# Designing a minibinder against the toxin ParE1/3/4

The target was ParE1/3/4 from Maricaulis, a toxin of the ParE family, possibly represented here by a single domain. Its binding site was a mainly helical surface, with a short stretch of strand alongside.

Target sequence: MTIAWSARAKDDLVTIFTRIAADNIDAAARLRDHMFKAVGMLGTYPSMGRTGRVASTRELALPGTAYLVIYRQNGDGIEILRVLHGARDWP

Starting binder, 92 residues: MKKDYFKELRNIAKKAEKLANNKSLSKKARKYARKAAEKLLEVAKRKSFTKKDKDELMRLVKKLAAEADKQEQVFDIIFESFRTRKEWIKSQ

In silico complex, binder last:
């Protein structure tokens, strides 16, 4: 399955990574590796996240972090809707 | 052995050039990737990576990230170059 990123999810990534990189570049790189590996697995296992609080969405928690990837299956692809720190920001 | 930090920046510029030549990306995304590659090559030629250079590279990559679906490759440009800059500064 293909992975597409919503405009808001791209903005989420910019905010997250530029903020962390300002303080700890190695931590930002580790989070990037972890997040993109997990998101890549959604292409193979689109149902690995739990059923989301918003209809037609699923939520993938990144193990060992407070980050949550909100996504949906859109035809033959996965669309990443949001990347959030902490579940309280969703919805 | 003395690390060649500016050879590392040239290698990162090649990654940005790959994005600049990737026709699956929009014309705007390819333009920002090309500008990021050019900035990295300029820094490598000058052998000096100032805060102004860091800030401009961040600005270009932010714009590239907004335009492209190749998010992992896009953020590699930032993380690898800023790590290289940090190590170069420490070595001075």
């Amino acid at each position: 399955m293909t992975i597409a990123w919503s405009a808001r999810a791209k903005d989420d990534l910019v905010t997250i990574f530029t903020r962390i990189a300002a303080d700890n570049i190695d931590a930002a790189a580790r989070l990037r590796d972890h997040m993109f590996k997990a998101v890549g697995m959604l292409g193979t296992y689109p149902s690995m996240g739990r059923t989301g609080r918003v209809a037609s969405t699923r939520e993938l928690a990144l193990p060992g972090t407070a980050y949550l990837v909100i996504y949906r299956q859109n035809g033959d692809g996965i669309e990443i809707l949001r990347v959030l720190h902490g579940a309280r920001d969703w919805p | 052995m003395k690390k060649d930090y500016f050879k590392e920046l040239r290698n990162i510029a090649k990654k940005a050039e790959k994005l600049a030549n990737n026709k699956s990306l929009s014309k705007k995304a390819r333009k920002y990737a090309r500008k990021a590659a050019e900035k990295l090559l300029e820094v490598a030629k000058r052998k000096s990576f100032t805060k102004k250079d860091k800030d401009e590279l961040m600005r270009l990559v932010k714009k590239l990230a907004a335009e492209a679906d190749k998010q992992e490759q896009v953020f590699d440009i930032i993380f690898e170059s800023f790590r290289t800059r940090k190590e170069w500064i420490k070595s001075q």

The binder met the site through its third and fourth helices and the loop between them. All structures and binding changes described here were predicted by computation rather than observed in experiments.

## Round 1: F to Y at position 75

Replacing F with Y at position 75, in helix 4, left predicted binding about the same. The phenylalanine had rested on target L13, V14 and F17. Tyrosine kept these contacts, reached F36 and hydrogen-bonded to the V14 backbone. Elsewhere, backbone hydrogen bonding was gained at target K10 and lost at W5. The substitution was not kept.

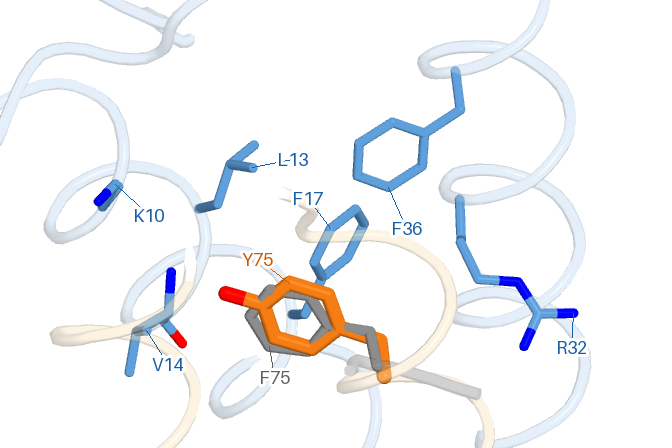
F to Y at position 75 near target K10, L13, V14, F17, R32 and F36, with the old side chain gray, the new one orange and target residues blue. Here and below, any dashes link polar atoms that lie close in one sampled model; the text goes by what most predictions agree on, which may be fewer bonds.

## Round 2: D to Q at position 69

Changing D to Q at loop position 69 was strongly disfavored by the calculation. The aspartate had formed a hydrogen bond to the backbone of target W5 and a salt bridge with K10. With the longer, neutral glutamine, the binder could not be placed reliably, and the starting design stood.

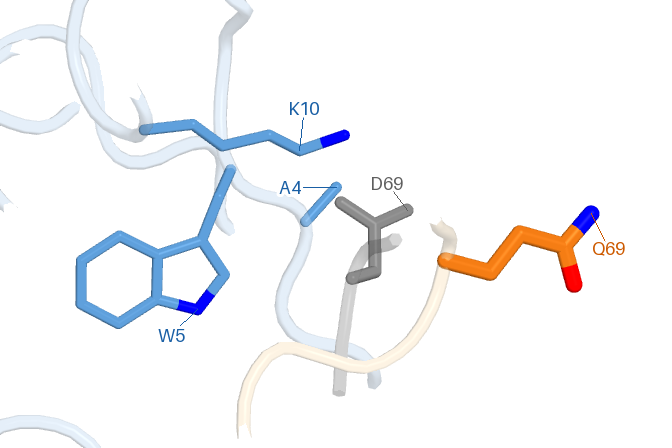
D to Q at position 69, with target A4, W5 and K10.

## Round 3: K to W at position 62

The predicted effect of K to W at position 62, in helix 3, was neutral. Lysine had lain against target V14 and T18, while tryptophan packed on V14 and hydrogen-bonded to T18. Other contacts shifted without net benefit, so lysine stayed.

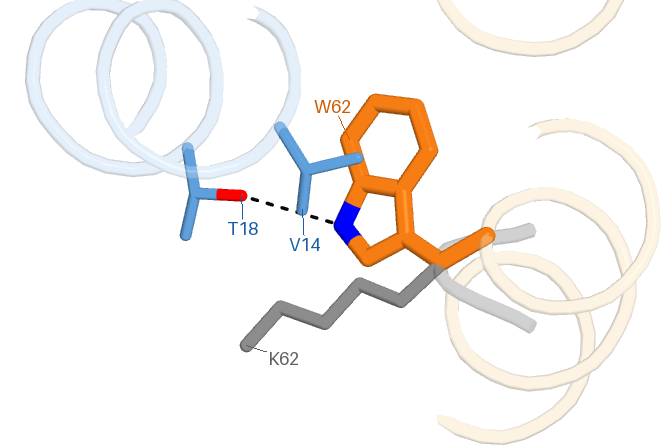
K to W at position 62, beside target V14 and T18.

## Round 4: F to Y at position 79

With F to Y at position 79, in helix 4, the design was less likely to bind, by the model. Phenylalanine had sat among target F17, A28, A29 and R32. The variant had no dependable binding arrangement and was discarded. Perhaps the added hydroxyl crowded this largely nonpolar patch.

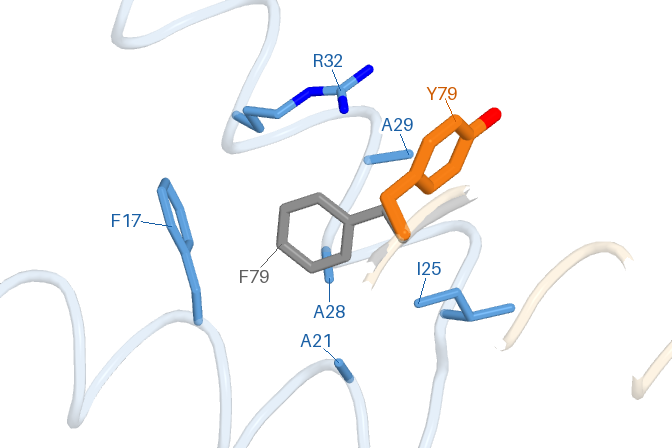
F to Y at position 79, among target F17, A21, I25, A28, A29 and R32.

## Round 5: F to L at position 79

Substituting L for F at position 79 was predicted to boost binding. Leucine retained target F17, A28 and R32 as neighbors and exchanged A29 for I25. A compact, branched hydrocarbon apparently fitted better than a flat ring. This became the best design so far.

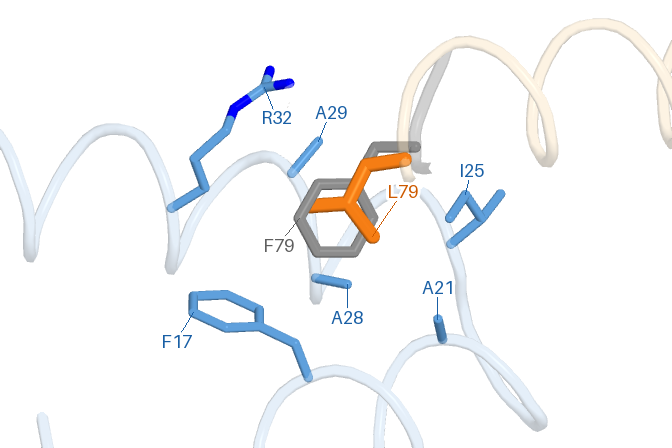
F to L at position 79, among target F17, A21, I25, A28, A29 and R32.

## Round 6: M to K at position 58

M to K at position 58, in helix 3, had a negative predicted effect. Both side chains touched target T18, so the contacts offered no explanation. Methionine was retained.

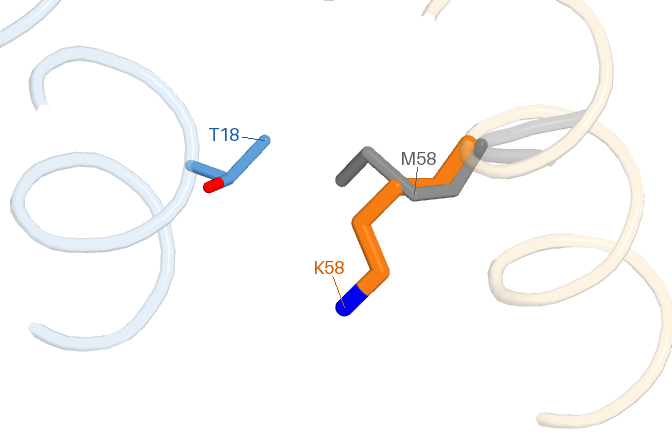
M to K at position 58, next to target T18.

## Round 7: A to P at position 65

Exchanging A for P at position 65 was predicted to diminish binding sharply. Alanine had grazed target K10 and V14, whereas proline made no lasting contact, and nearby packing rearranged. Proline cannot donate a backbone hydrogen bond and may have distorted helix 3. It was rejected.

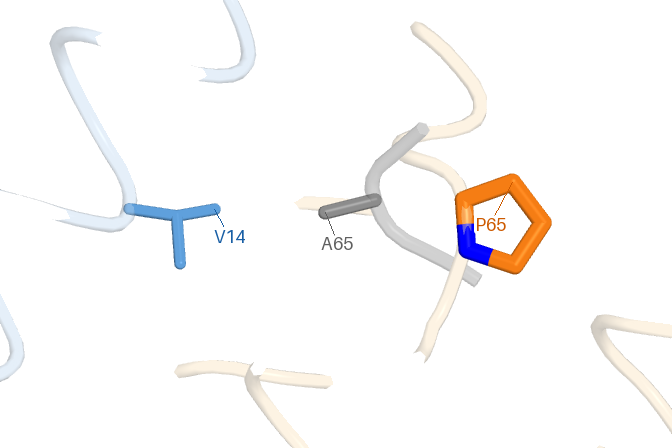
A to P at position 65, near target V14.

## Round 8: F to E at position 75

The calculation heavily disfavored F to E at position 75. The ring had covered target L13, V14 and F17, and without it no trustworthy complex emerged. Burying a carboxylate against these nonpolar groups was probably costly. Phenylalanine stayed.

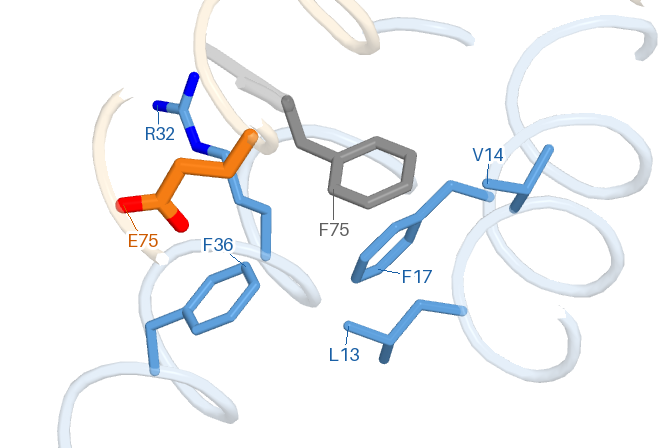
F to E at position 75, with target L13, V14, F17, R32 and F36.

## Round 9: A to L at position 66

A to L at position 66, in helix 3, had a positive predicted effect. Alanine had offered only a backbone hydrogen bond to target K10. Leucine packed against K10, D11 and V14, plausibly exploiting the hydrocarbon portions of the charged residues as well as the valine. It joined L79 in the best design so far.

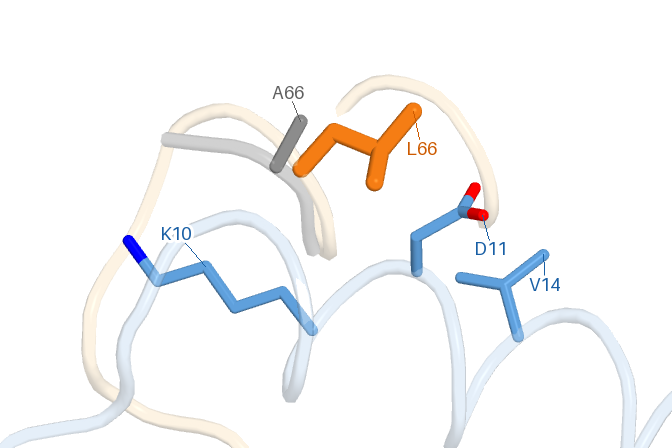
A to L at position 66, facing target K10, D11 and V14.

## Round 10: L to R at position 79

After L to R at position 79, the design was far less likely to bind, by the model. Leucine's packing against target F17, I25, A28 and R32 gave way to an uncertain placement of the binder. A positive charge presumably suited neither the nonpolar patch nor the nearby R32. Leucine remained.

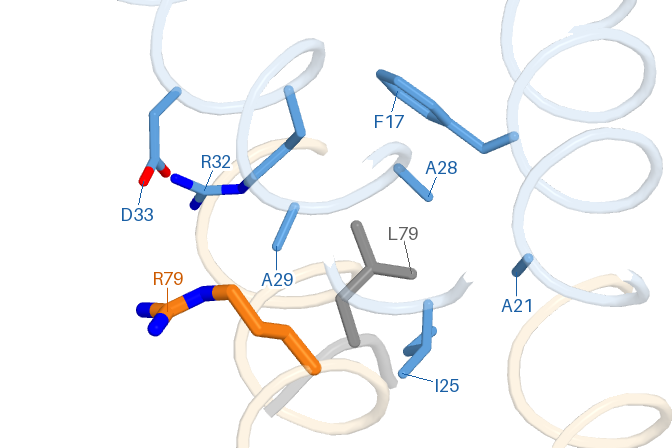
L to R at position 79, among target F17, A21, I25, A28, A29, R32 and D33.

## Round 11: A to M at position 65 and L to Y at position 79

Together, A to M at position 65 and L to Y at position 79 had a strongly negative predicted effect. Methionine reached target L13 and V14, and tyrosine touched A29 in place of A28. Meanwhile, binder D69 lost its hydrogen bond to target W5, and binder E80 its salt bridge with R32. Tyrosine had also fared poorly in round 4, but the two effects could not be separated here. Both substitutions were dropped.

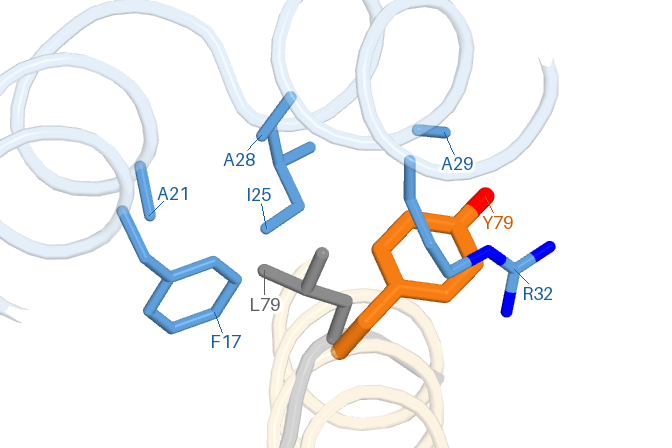
L to Y at position 79, among target F17, A21, I25, A28, A29 and R32.

## Round 12: K to R at position 3 and F to Y at position 75

Pairing K to R at position 3 with F to Y at position 75 was favored by the calculation. Loop position 3 made no persistent target contact with either residue. Tyrosine preserved the packing on target L13, F17 and F36, added R32, and hydrogen-bonded to the backbone of V14 instead of packing on it. Binder R83 also settled against target I25 and A29. Since tyrosine alone had been neutral in the starting design, neither substitution could claim the gain. Both entered the best design so far.

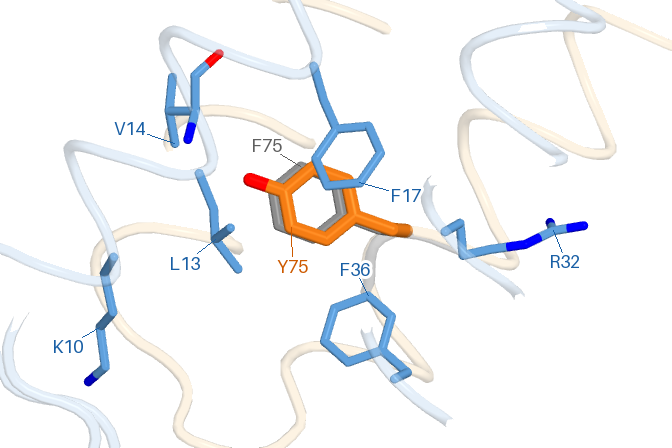
F to Y at position 75, with target K10, L13, V14, F17, R32 and F36.

## Round 13: L to S at position 66 and E to M at position 67

Combining L to S at position 66 with E to M at position 67 was predicted to diminish binding. Serine only brushed target K10, D11 and V14, where leucine had packed, and position 67 remained marginal to K10. Lost leucine packing was a plausible cause, though not an isolated one. Neither substitution was kept.

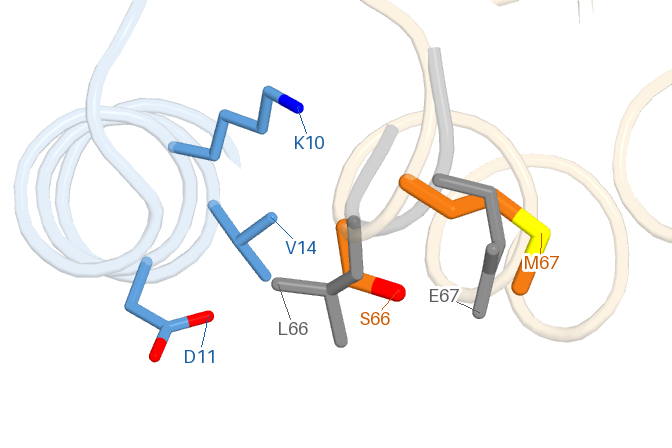
L to S at position 66 and E to M at position 67, near target K10, D11 and V14.

## Round 14: D to N at position 69

D to N at position 69 made little difference to predicted binding. Asparagine lost the salt bridge with target K10 but kept the W5 backbone hydrogen bond, added another to I3 and packed on A4. Given glutamine's result, side-chain length seemed more important than charge. Aspartate was retained.

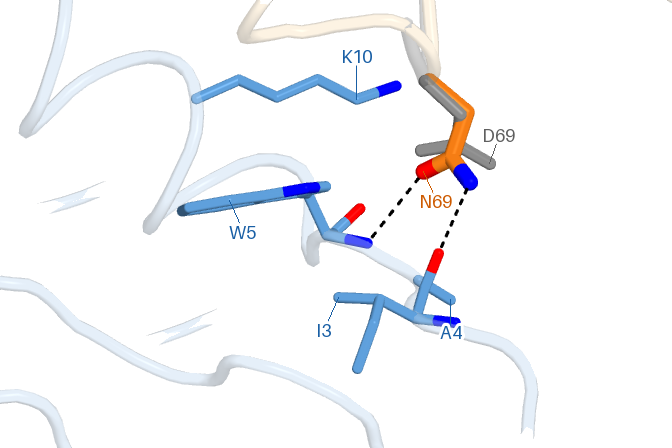
D to N at position 69, with target I3, A4, W5 and K10.

## Round 15: E to W at position 72

E to W at position 72, in helix 4, was strongly disfavored by the calculation. Glutamate had packed on target F36, while tryptophan spread across W5, L13, R32, M35, F36 and V39. However, binder Q71 lost L13 and F36, and binder D69 lost its W5 hydrogen bond. The large ring apparently displaced useful interactions, and it was rejected.

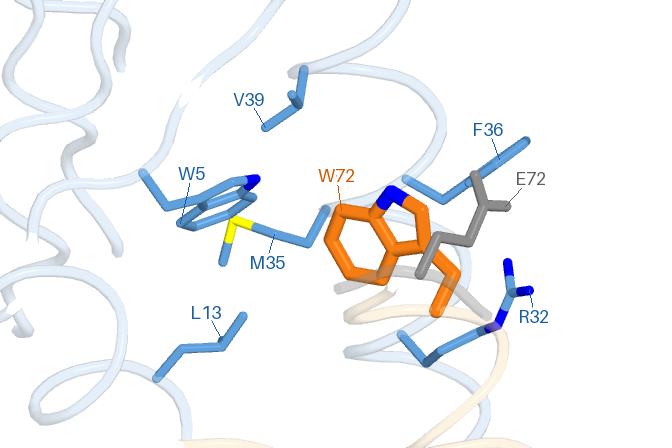
E to W at position 72, among target W5, L13, R32, M35, F36 and V39.

## Round 16: L to W at position 66

The predicted effect of L to W at position 66 was severely negative. Tryptophan touched target V14 and hydrogen-bonded to D11, but gave up leucine's packing on K10 and D11. Binder D69 again lost its W5 hydrogen bond, suggesting that the bulk disturbed the adjacent loop. Leucine stayed.

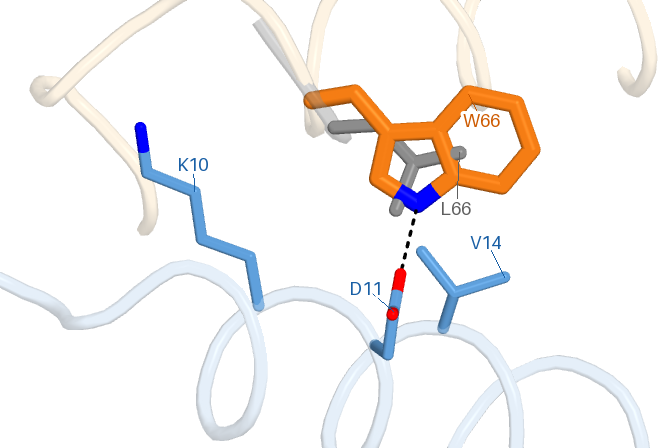
L to W at position 66, facing target K10, D11 and V14.

## Round 17: E to D at position 80

With E to D at position 80, in helix 4, the design was about as likely to bind, by the model. Either acid formed a salt bridge with target R32, so the shorter reach appeared sufficient. Glutamate was left in place.

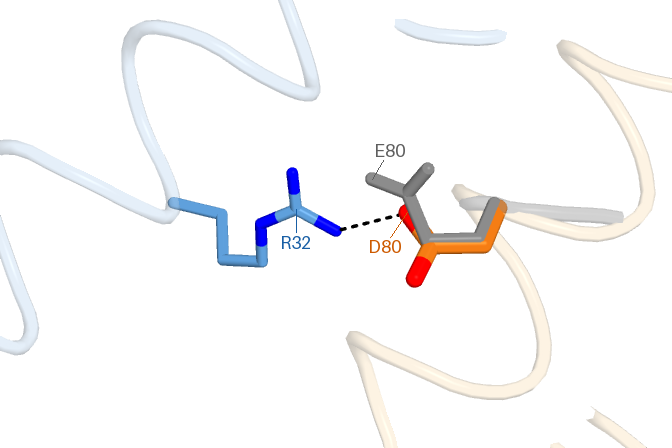
E to D at position 80, beside target R32.

## Round 18: L to A at position 66

Reverting L to A at position 66 was predicted to diminish binding greatly. Alanine merely skimmed target K10, leaving D11 and V14 untouched. Binder D69, Y75 and L79 also lost contacts with target W5, R32 and F17, respectively, suggesting that leucine helped seat the wider interface. The reversion was rejected.

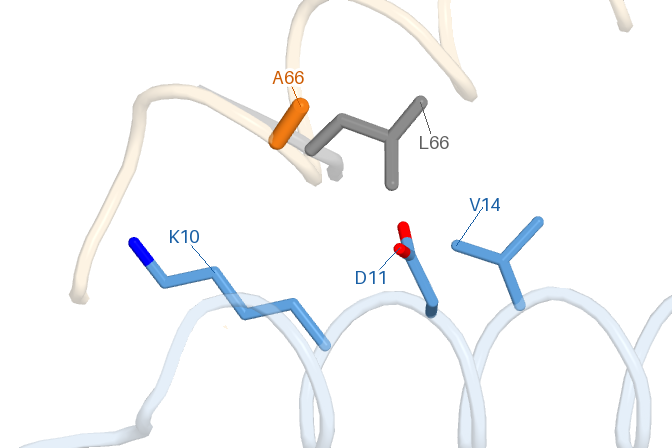
L to A at position 66, facing target K10, D11 and V14.

## The final design

The best design overall came from round 12. It carried K to R at position 3, A to L at position 66, F to Y at position 75 and F to L at position 79. By the model, it was far more likely to bind than the starting design, and its interface was predicted with confidence.

Final sequence: MKRDYFKELRNIAKKAEKLANNKSLSKKARKYARKAAEKLLEVAKRKSFTKKDKDELMRLVKKLALEADKQEQVYDIILESFRTRKEWIKSQ

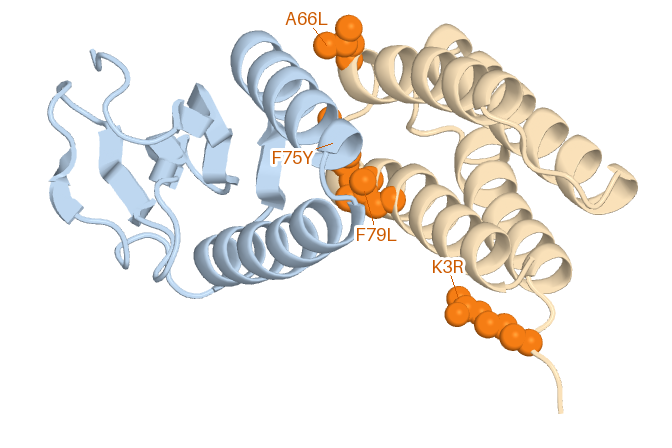
The final complex, with the target pale blue, the binder pale orange and side chains that differ from the start as orange spheres.

## What this target wants from a binder

The predictions favored well-fitted nonpolar packing: leucine at binder position 66 against target K10, D11 and V14, phenylalanine or tyrosine at 75 over L13 and F17, and leucine at 79 between F17 and I25. At position 69, they favored a short polar residue, aspartate or asparagine, hydrogen-bonded to the target's W5 backbone.

Around this core, binder Q71 packed on target W5, L13 and F36, and binder F82 on I25. Binder D76 and E80 paired with target R32, and binder R83 and K86 with target D26. Of these supporting residues, only E80 was varied, and either acid served.

The calculations argued against glutamate at 75, arginine or tyrosine at 79, glutamine at 69, proline at 65, lysine at 58, and a very small or very large residue at 66. Tryptophan at 72 showed that touching more of the target could lower predicted binding when established contacts were lost in exchange.